# Designing a nanobody against a Streptomyces anti-sigma factor antagonist

Target, the anti-sigma factor antagonist: MSTYSDLRIDVREEPGRVTVADVSGPLDLHTAPFLHQQLTRTLERNPALILNLAGVSFCDSSGLNTLIRLHRRAQDAGGRLMLAAPPAHLSRMLVRTGLDTVLHRYASVGEAQAQRPAR

Starting nanobody, numbered sequentially along the chain: QVQLVESGGGLVQAGDSLRLSCAASGRTSGLKISAWFRQAPGKEREFVAAIRWSDGSPYYADSVRGRFTISKDNAKNTVNLRMNSLKSEDTAIYYCAADNLGLNFPFLGLIEWQYWGQGTQVTVSS

Predicted complex (target, then binder):
Amino acid sequence: MSTYSDLRIDVREEPGRVTVADVSGPLDLHTAPFLHQQLTRTLERNPALILNLAGVSFCDSSGLNTLIRLHRRAQDAGGRLMLAAPPAHLSRMLVRTGLDTVLHRYASVGEAQAQRPAR
Amino acid sequence: QVQLVESGGGLVQAGDSLRLSCAASGRTSGLKISAWFRQAPGKEREFVAAIRWSDGSPYYADSVRGRFTISKDNAKNTVNLRMNSLKSEDTAIYYCAADNLGLNFPFLGLIEWQYWGQGTQVTVSS
Repeated sequence: MSTYSDLRIDVREEPGRVTVADVSGPLDLHTAPFLHQQLTRTLERNPALILNLAGVSFCDSSGLNTLIRLHRRAQDAGGRLMLAAPPAHLSRMLVRTGLDTVLHRYASVGEAQAQRPAR
Repeated sequence: QVQLVESGGGLVQAGDSLRLSCAASGRTSGLKISAWFRQAPGKEREFVAAIRWSDGSPYYADSVRGRFTISKDNAKNTVNLRMNSLKSEDTAIYYCAADNLGLNFPFLGLIEWQYWGQGTQVTVSS
């Protein structure tokens, strides 16, 4: 578990299972570099990652750009980034930017683990 | 894996026209959108124009609409910017950018682009 300011990241790694990172708090200019650093390290160990976003309280362009960076890093490593349970405000930003067409979204961590995309 | 090379910059007088080209090479088949940005001395980089590869749809910043035209050549993997009625305010380094993500135009200045050229200088003297 890693924290910076109000941002909290709890990474769950189990052999033979896709890694899950639980993220809570704000994704902004101050916290985005910490998210990027922690999850880059996680992706180096396992390039397939479920990012549980249910606890994200705020996200601006710094947060979105971090998700883009992580997506590209996962792809470069032969894996993928999966977004589980994004809150409504984040889902709206993903749709408005067009990022919803490339960032795989799931209604829950369980659905991401079963690879059942959100409707 | 994609290289972008700009050309066509130079020194011109106000009212002149200039044509910039951006050649893309490498793994270009995944590119969805290309754009021109510019950065004047002491200012932040700003969006100028974009074009979608799929249908050639252009999008322009308000400051250049009506004066600049963005176009593409699929066979040559190039994107061009014809700049007419140049003003001293257009003086900047012009950068070509491209991305595999199909970004919506209003958010182009907020989202990090994947590929960038090194820039070409355009100087408009009065």

All structures and binding effects described here are computed rather than measured.

## Asn104Glu and Leu110Asn

In the nanobody's CDR3 loop, Asn104 hydrogen-bonds to the backbones of target Arg96 and Thr97, while the Leu110 backbone bonds to target Asn65. Substituting both is predicted to impair binding severely. No reliable pose emerges, so the cause is unresolved and the starting sequence remains the working design.

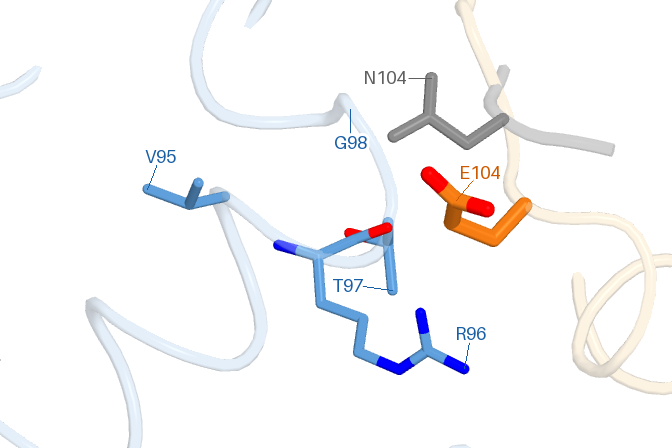
Asn104Glu near target Arg96 and Thr97, with the old side chain gray, the new one orange and target residues blue. Throughout, dashed lines are the polar contacts of just the one model drawn; some don't hold up in repeat predictions, and the text doesn't count them.

## Gly102Glu and Asn104Leu

Gly102, also in CDR3, grazes target Gly98, close to the hydrogen bonds of Asn104. This variant underperforms in silico. Leu104 keeps the backbone bond to Thr97 and rests against Thr97 and Gly98, but the bond to Arg96 disappears, probably because leucine has no side-chain amide. Glu102 adds no contact.

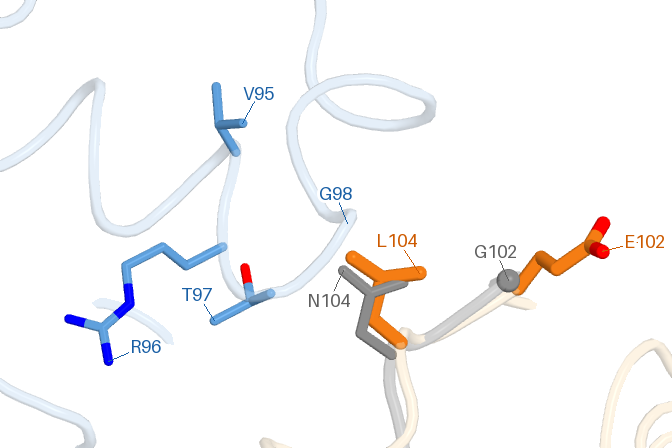
Asn104Leu and Gly102Glu beside target Arg96, Thr97 and Gly98.

## Leu101Phe and Asn104Ile

Leu101 lies against target Val102, and Asn104 links to target Arg96 and Thr97. The variant is a far poorer predicted binder. Without a dependable pose, added bulk at 101 cannot be separated from lost polarity at 104.

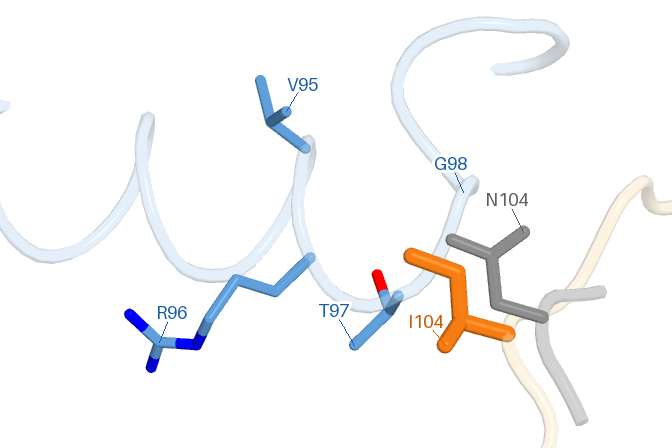
Asn104Ile with target residues Val95 to Gly98.

## Gly102Asp and Gln114Glu

Gly102 skims target Gly98, and Gln114, at the far end of CDR3, leans on target Arg72. The variant is level by the score and is not kept. Glu114 forms a salt bridge with Arg72, and nanobody Leu101 and Leu110 gain packing. Losses may offset this: Ile111 leaves target Ile68, and Glu112 leaves target Asn65.

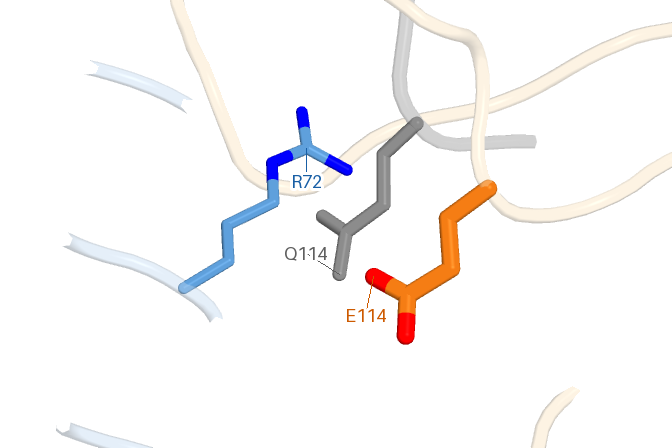
Gln114Glu next to target Arg72.

## Asn104Gln and Glu112Tyr

Asn104 bonds to the target backbone. CDR3 residue Glu112 forms a salt bridge with target Arg69 and backbone bonds with Asn65 and Arg72. Changing the pair is greatly inferior by the score, and no trustworthy pose results. The longer amide, the lost charge or both could be responsible.

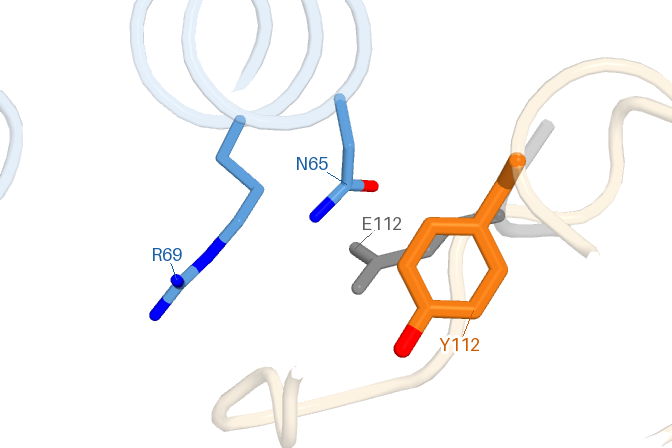
Glu112Tyr near target Asn65 and Arg69.

## Asp99Thr and Leu101Val

Early in CDR3, Asp99 forms a salt bridge with target Arg72, and Leu101 contacts target Val102. The variant underperforms badly in silico. Its placement is uncertain, but threonine cannot supply the charge that pairs with arginine, which offers one explanation.

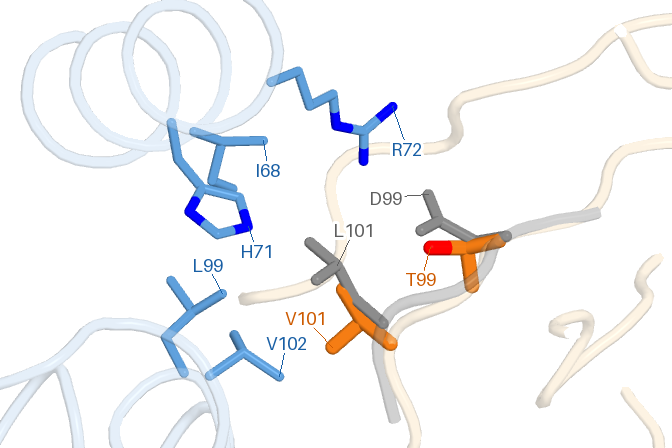
Leu101Val and Asp99Thr near target Arg72 and Val102, with the variant laid onto the earlier design's pose.

## Leu103Phe and Asn104Ile

Leu103 nestles against target Leu99, while Asn104 holds target Arg96 and Thr97. These substitutions are predicted to impair binding. Phe103 only brushes Thr97, and Ile104 makes no consistent contact. Every variant lacking Asn104 has fared worse, suggesting that its short amide matters, although it never changes alone.

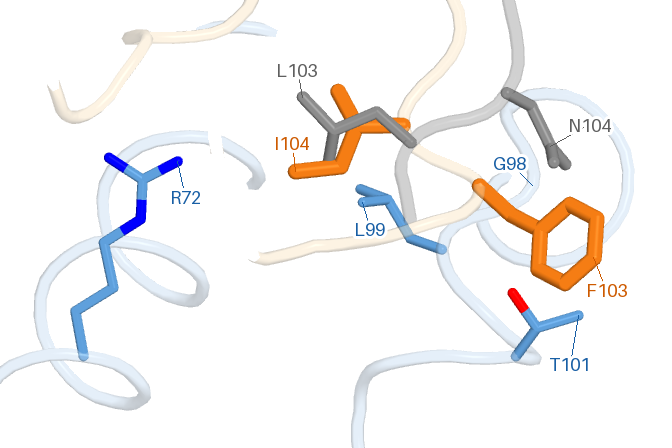
Asn104Ile and Leu103Phe near target Gly98 and Leu99, with the old binder laid onto the new pose.

## Leu101Val and Ile111Leu

Two hydrophobic CDR3 residues change: Leu101, which touches target Val102, and Ile111, which touches target Ile68. The variant outperforms the working design in silico and replaces it.

Val101 still reaches Val102. Leu111 merely grazes target Arg72, but nanobody Leu103 takes up Ile68. Gln114 trades packing for a hydrogen bond to Arg72, and Glu112 loses target Asn65. The loop may fit better overall, though neither substitution can take sole credit. That Val101 is tolerated here points to Asp99Thr as the earlier liability.

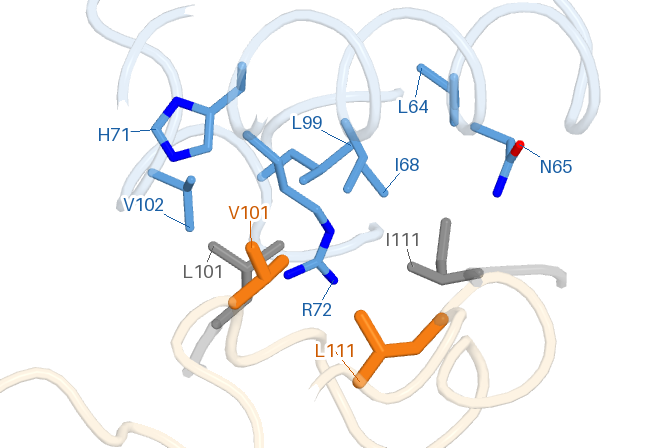
Leu101Val and Ile111Leu among target Ile68, Arg72 and Val102.

## Gly102Asp and Phe107Glu

Gly102 lightly touches target Gly98 and Val102, and Phe107, in mid-CDR3, covers target Arg96 and Thr97. The result is a much poorer predicted binder. Glu107 keeps Thr97 but loses Arg96, forming no salt bridge despite their opposite charges. Since Asp102 appeared in a neutral variant, removal of the broad aromatic surface is the likelier cause.

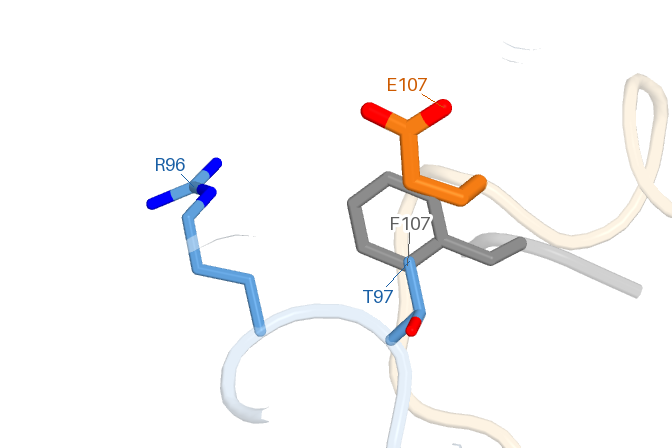
Phe107Glu beside target Arg96 and Thr97.

## Leu103Ile and Glu112Met

Leu103 now spans target Ile68 and Leu99, while Glu112 pairs with target Arg69 and bonds to Arg72 through its backbone. This variant is far inferior by the score. Ile103 exchanges Ile68 for Thr97, and Met112 retains only faint contacts. An uncharged side chain probably suits this arginine-rich surface poorly, though the altered packing may also contribute.

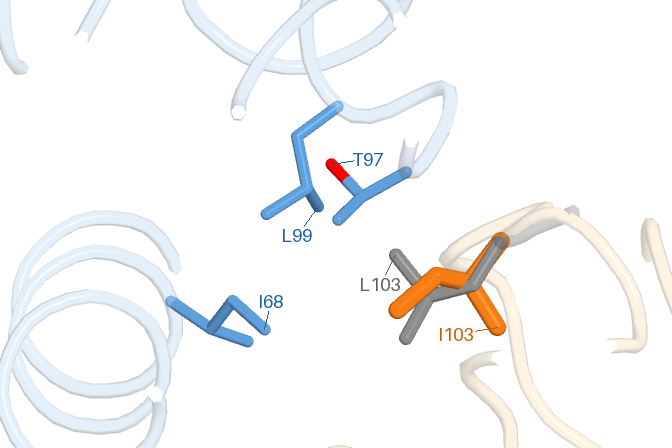
Leu103Ile with target Ile68, Thr97 and Leu99.

## Leu103Phe and Leu111Ile

Leu103 contacts target Ile68 and Leu99, whereas Leu111 only skims target Arg72. The variant underperforms in silico. Phe103 keeps Leu99, Ile111 takes over Ile68, and Glu112 regains target Asn65. Meanwhile, nanobody Leu110 loses target Ser61 and Gln114 loses its bond to Arg72. These mixed changes do not clearly explain the decline.

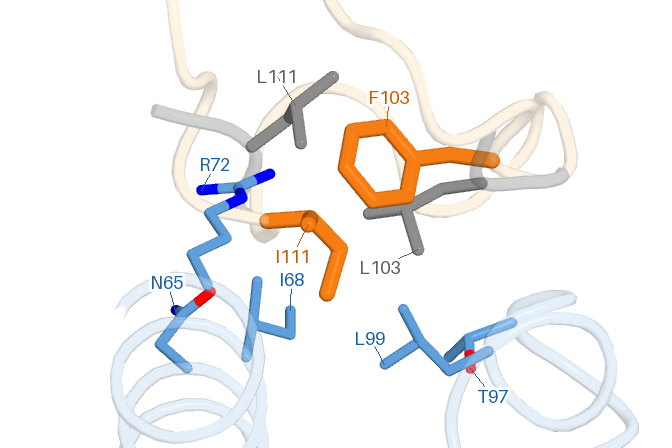
Leu103Phe and Leu111Ile near target Ile68, Arg72 and Leu99.

## Gly102Val and Asn104Tyr

Gly102 sits lightly on target Gly98 and Val102, and Asn104 bonds to the neighboring target backbone. Enlarging both is predicted to impair binding sharply. No credible pose is found. Crowding and loss of the amide are both plausible causes.

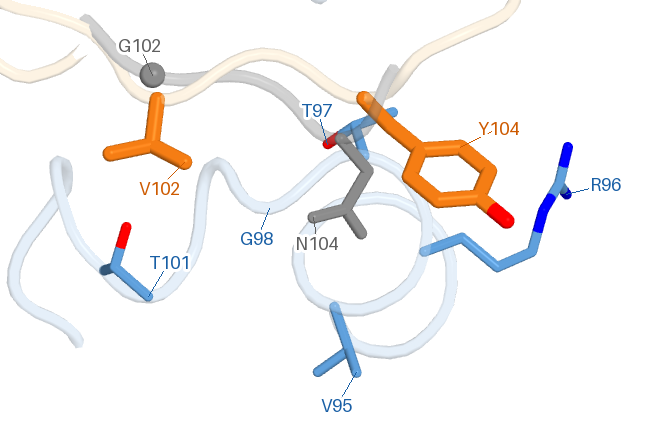
Asn104Tyr and Gly102Val near target Arg96, Thr97 and Gly98, with the variant laid onto the earlier design's pose.

## Val101Ile and Leu103Phe

Val101 touches target Val102, and Leu103 touches target Ile68 and Leu99. The variant is a better predicted binder and becomes the working design.

Ile101, one carbon larger, reaches Leu99 as well as Val102. Phe103 stays on Leu99, and nanobody Leu111 settles onto target Ile68 and Thr97. Glu112 recovers its backbone bond to target Asn65, although Leu110 loses Ser61 and Gln114 its bond to Arg72. Fuller coverage of the hydrophobic patch probably explains the gain. Phe103 also appears in two poorer variants, so its value seems to depend on its neighbors.

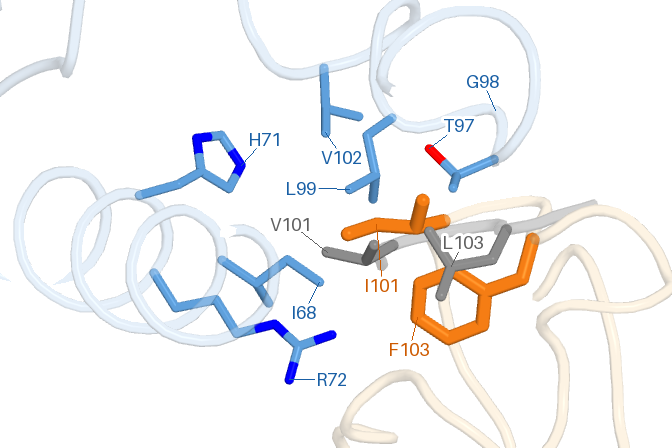
Val101Ile and Leu103Phe among target Ile68, Leu99 and Val102.

## Phe103Leu and Leu111Gly

Phe103 rests on target Leu99, and Leu111 on target Ile68 and Thr97. The variant is markedly inferior by the score. Leu103 keeps Leu99, but Gly111 offers only a backbone bond to target Asn65. Nanobody Leu110 and Glu112 lose their bonds to Asn65, and Ile101 slips off Leu99. Because Leu103 served in earlier working designs, the missing side chain at 111 is the stronger suspect.

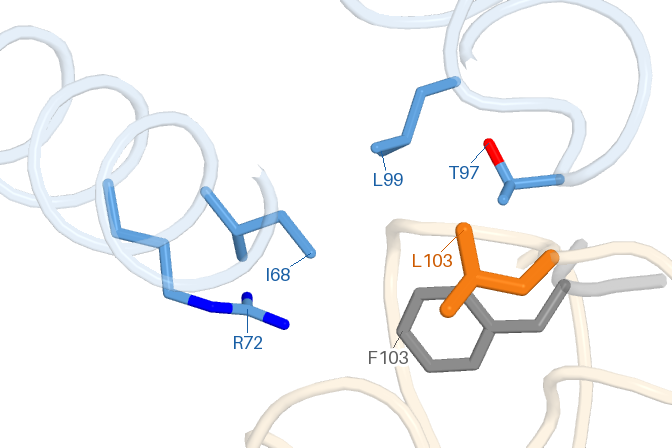
Phe103Leu near target Ile68, Thr97 and Leu99.

## Phe107Asp and Glu112Tyr

Phe107 now covers target Met93, Arg96 and Thr97, while Glu112 engages target Asn65, Arg69 and Arg72. Together the substitutions are predicted to impair binding heavily. The pose shifts, Asp107 only grazes Arg96 and Thr97, Tyr112 retains just Asn65, and Leu111 leaves target Ile68. Losing both aromatic packing and a salt bridge likely loosens the loop.

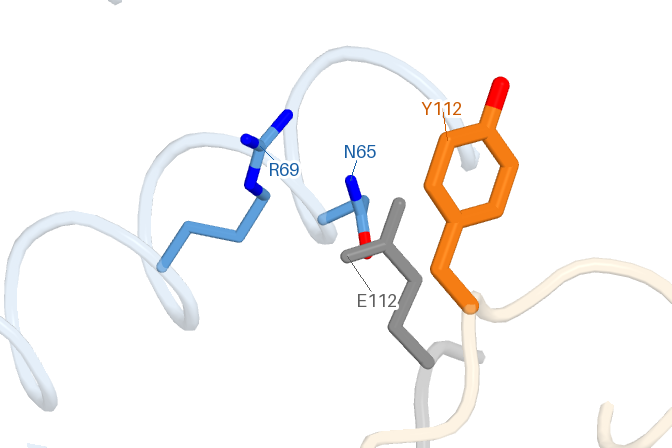
Glu112Tyr alongside target Asn65 and Arg69.

## Glu112Ser and Gln114Lys

Glu112 pairs with target Arg69, and Gln114 lies against target Arg72. The variant is a poorer predicted binder. Ser112 preserves the backbone bonds to Asn65 and Arg72 but loses Arg69, and Lys114 still contacts Arg72. Removing a negative charge and adding a positive one beside two arginines is probably unfavorable.

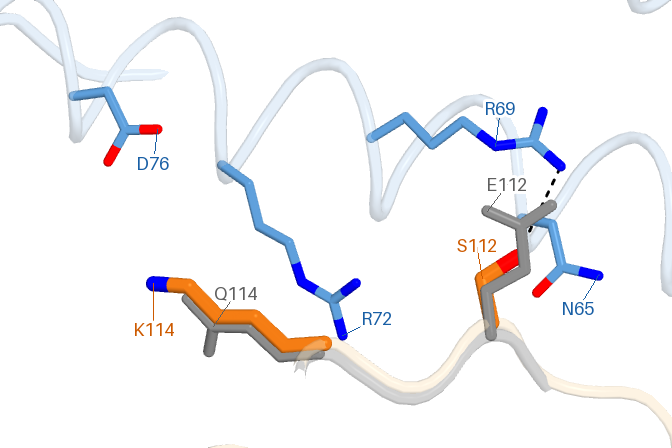
Glu112Ser and Gln114Lys near target Asn65, Arg69 and Arg72.

## The resulting design

The best design is the Val101Ile and Leu103Phe variant, which differs from the start by Leu101Ile, Leu103Phe and Ile111Leu. It far outperforms the starting nanobody in silico, with a confidently modelled interface.

Final sequence: QVQLVESGGGLVQAGDSLRLSCAASGRTSGLKISAWFRQAPGKEREFVAAIRWSDGSPYYADSVRGRFTISKDNAKNTVNLRMNSLKSEDTAIYYCAADNIGFNFPFLGLLEWQYWGQGTQVTVSS

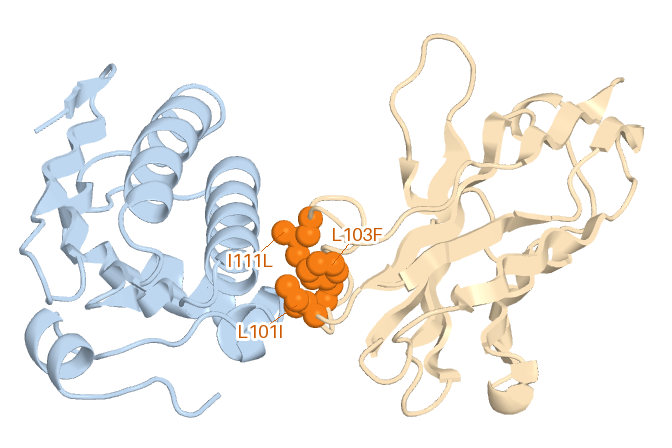
The whole final complex, with the target pale blue, the nanobody pale orange and side chains that differ from the start as orange spheres.

## What this target wants from a binder

The predictions favor a CDR3 that matches three features of a largely helical site. Hydrophobic side chains at nanobody positions 101, 103 and 111, best as isoleucine, phenylalanine and leucine together, cover target Ile68, Leu99 and Val102. Acidic Asp99 and Glu112 pair with target Arg72 and Arg69, respectively, supported by backbone bonds from 110 and 112 to Asn65. At target Arg96 and Thr97, Asn104 supplies hydrogen bonds and Phe107 an aromatic surface that extends to Met93.

The predictions argue against replacing Asn104, neutralizing 99 or 112, placing an acid at 107, removing the side chain at 111, or adding positive charge at 114. Because the substitutions come in pairs, these individual preferences remain inferences.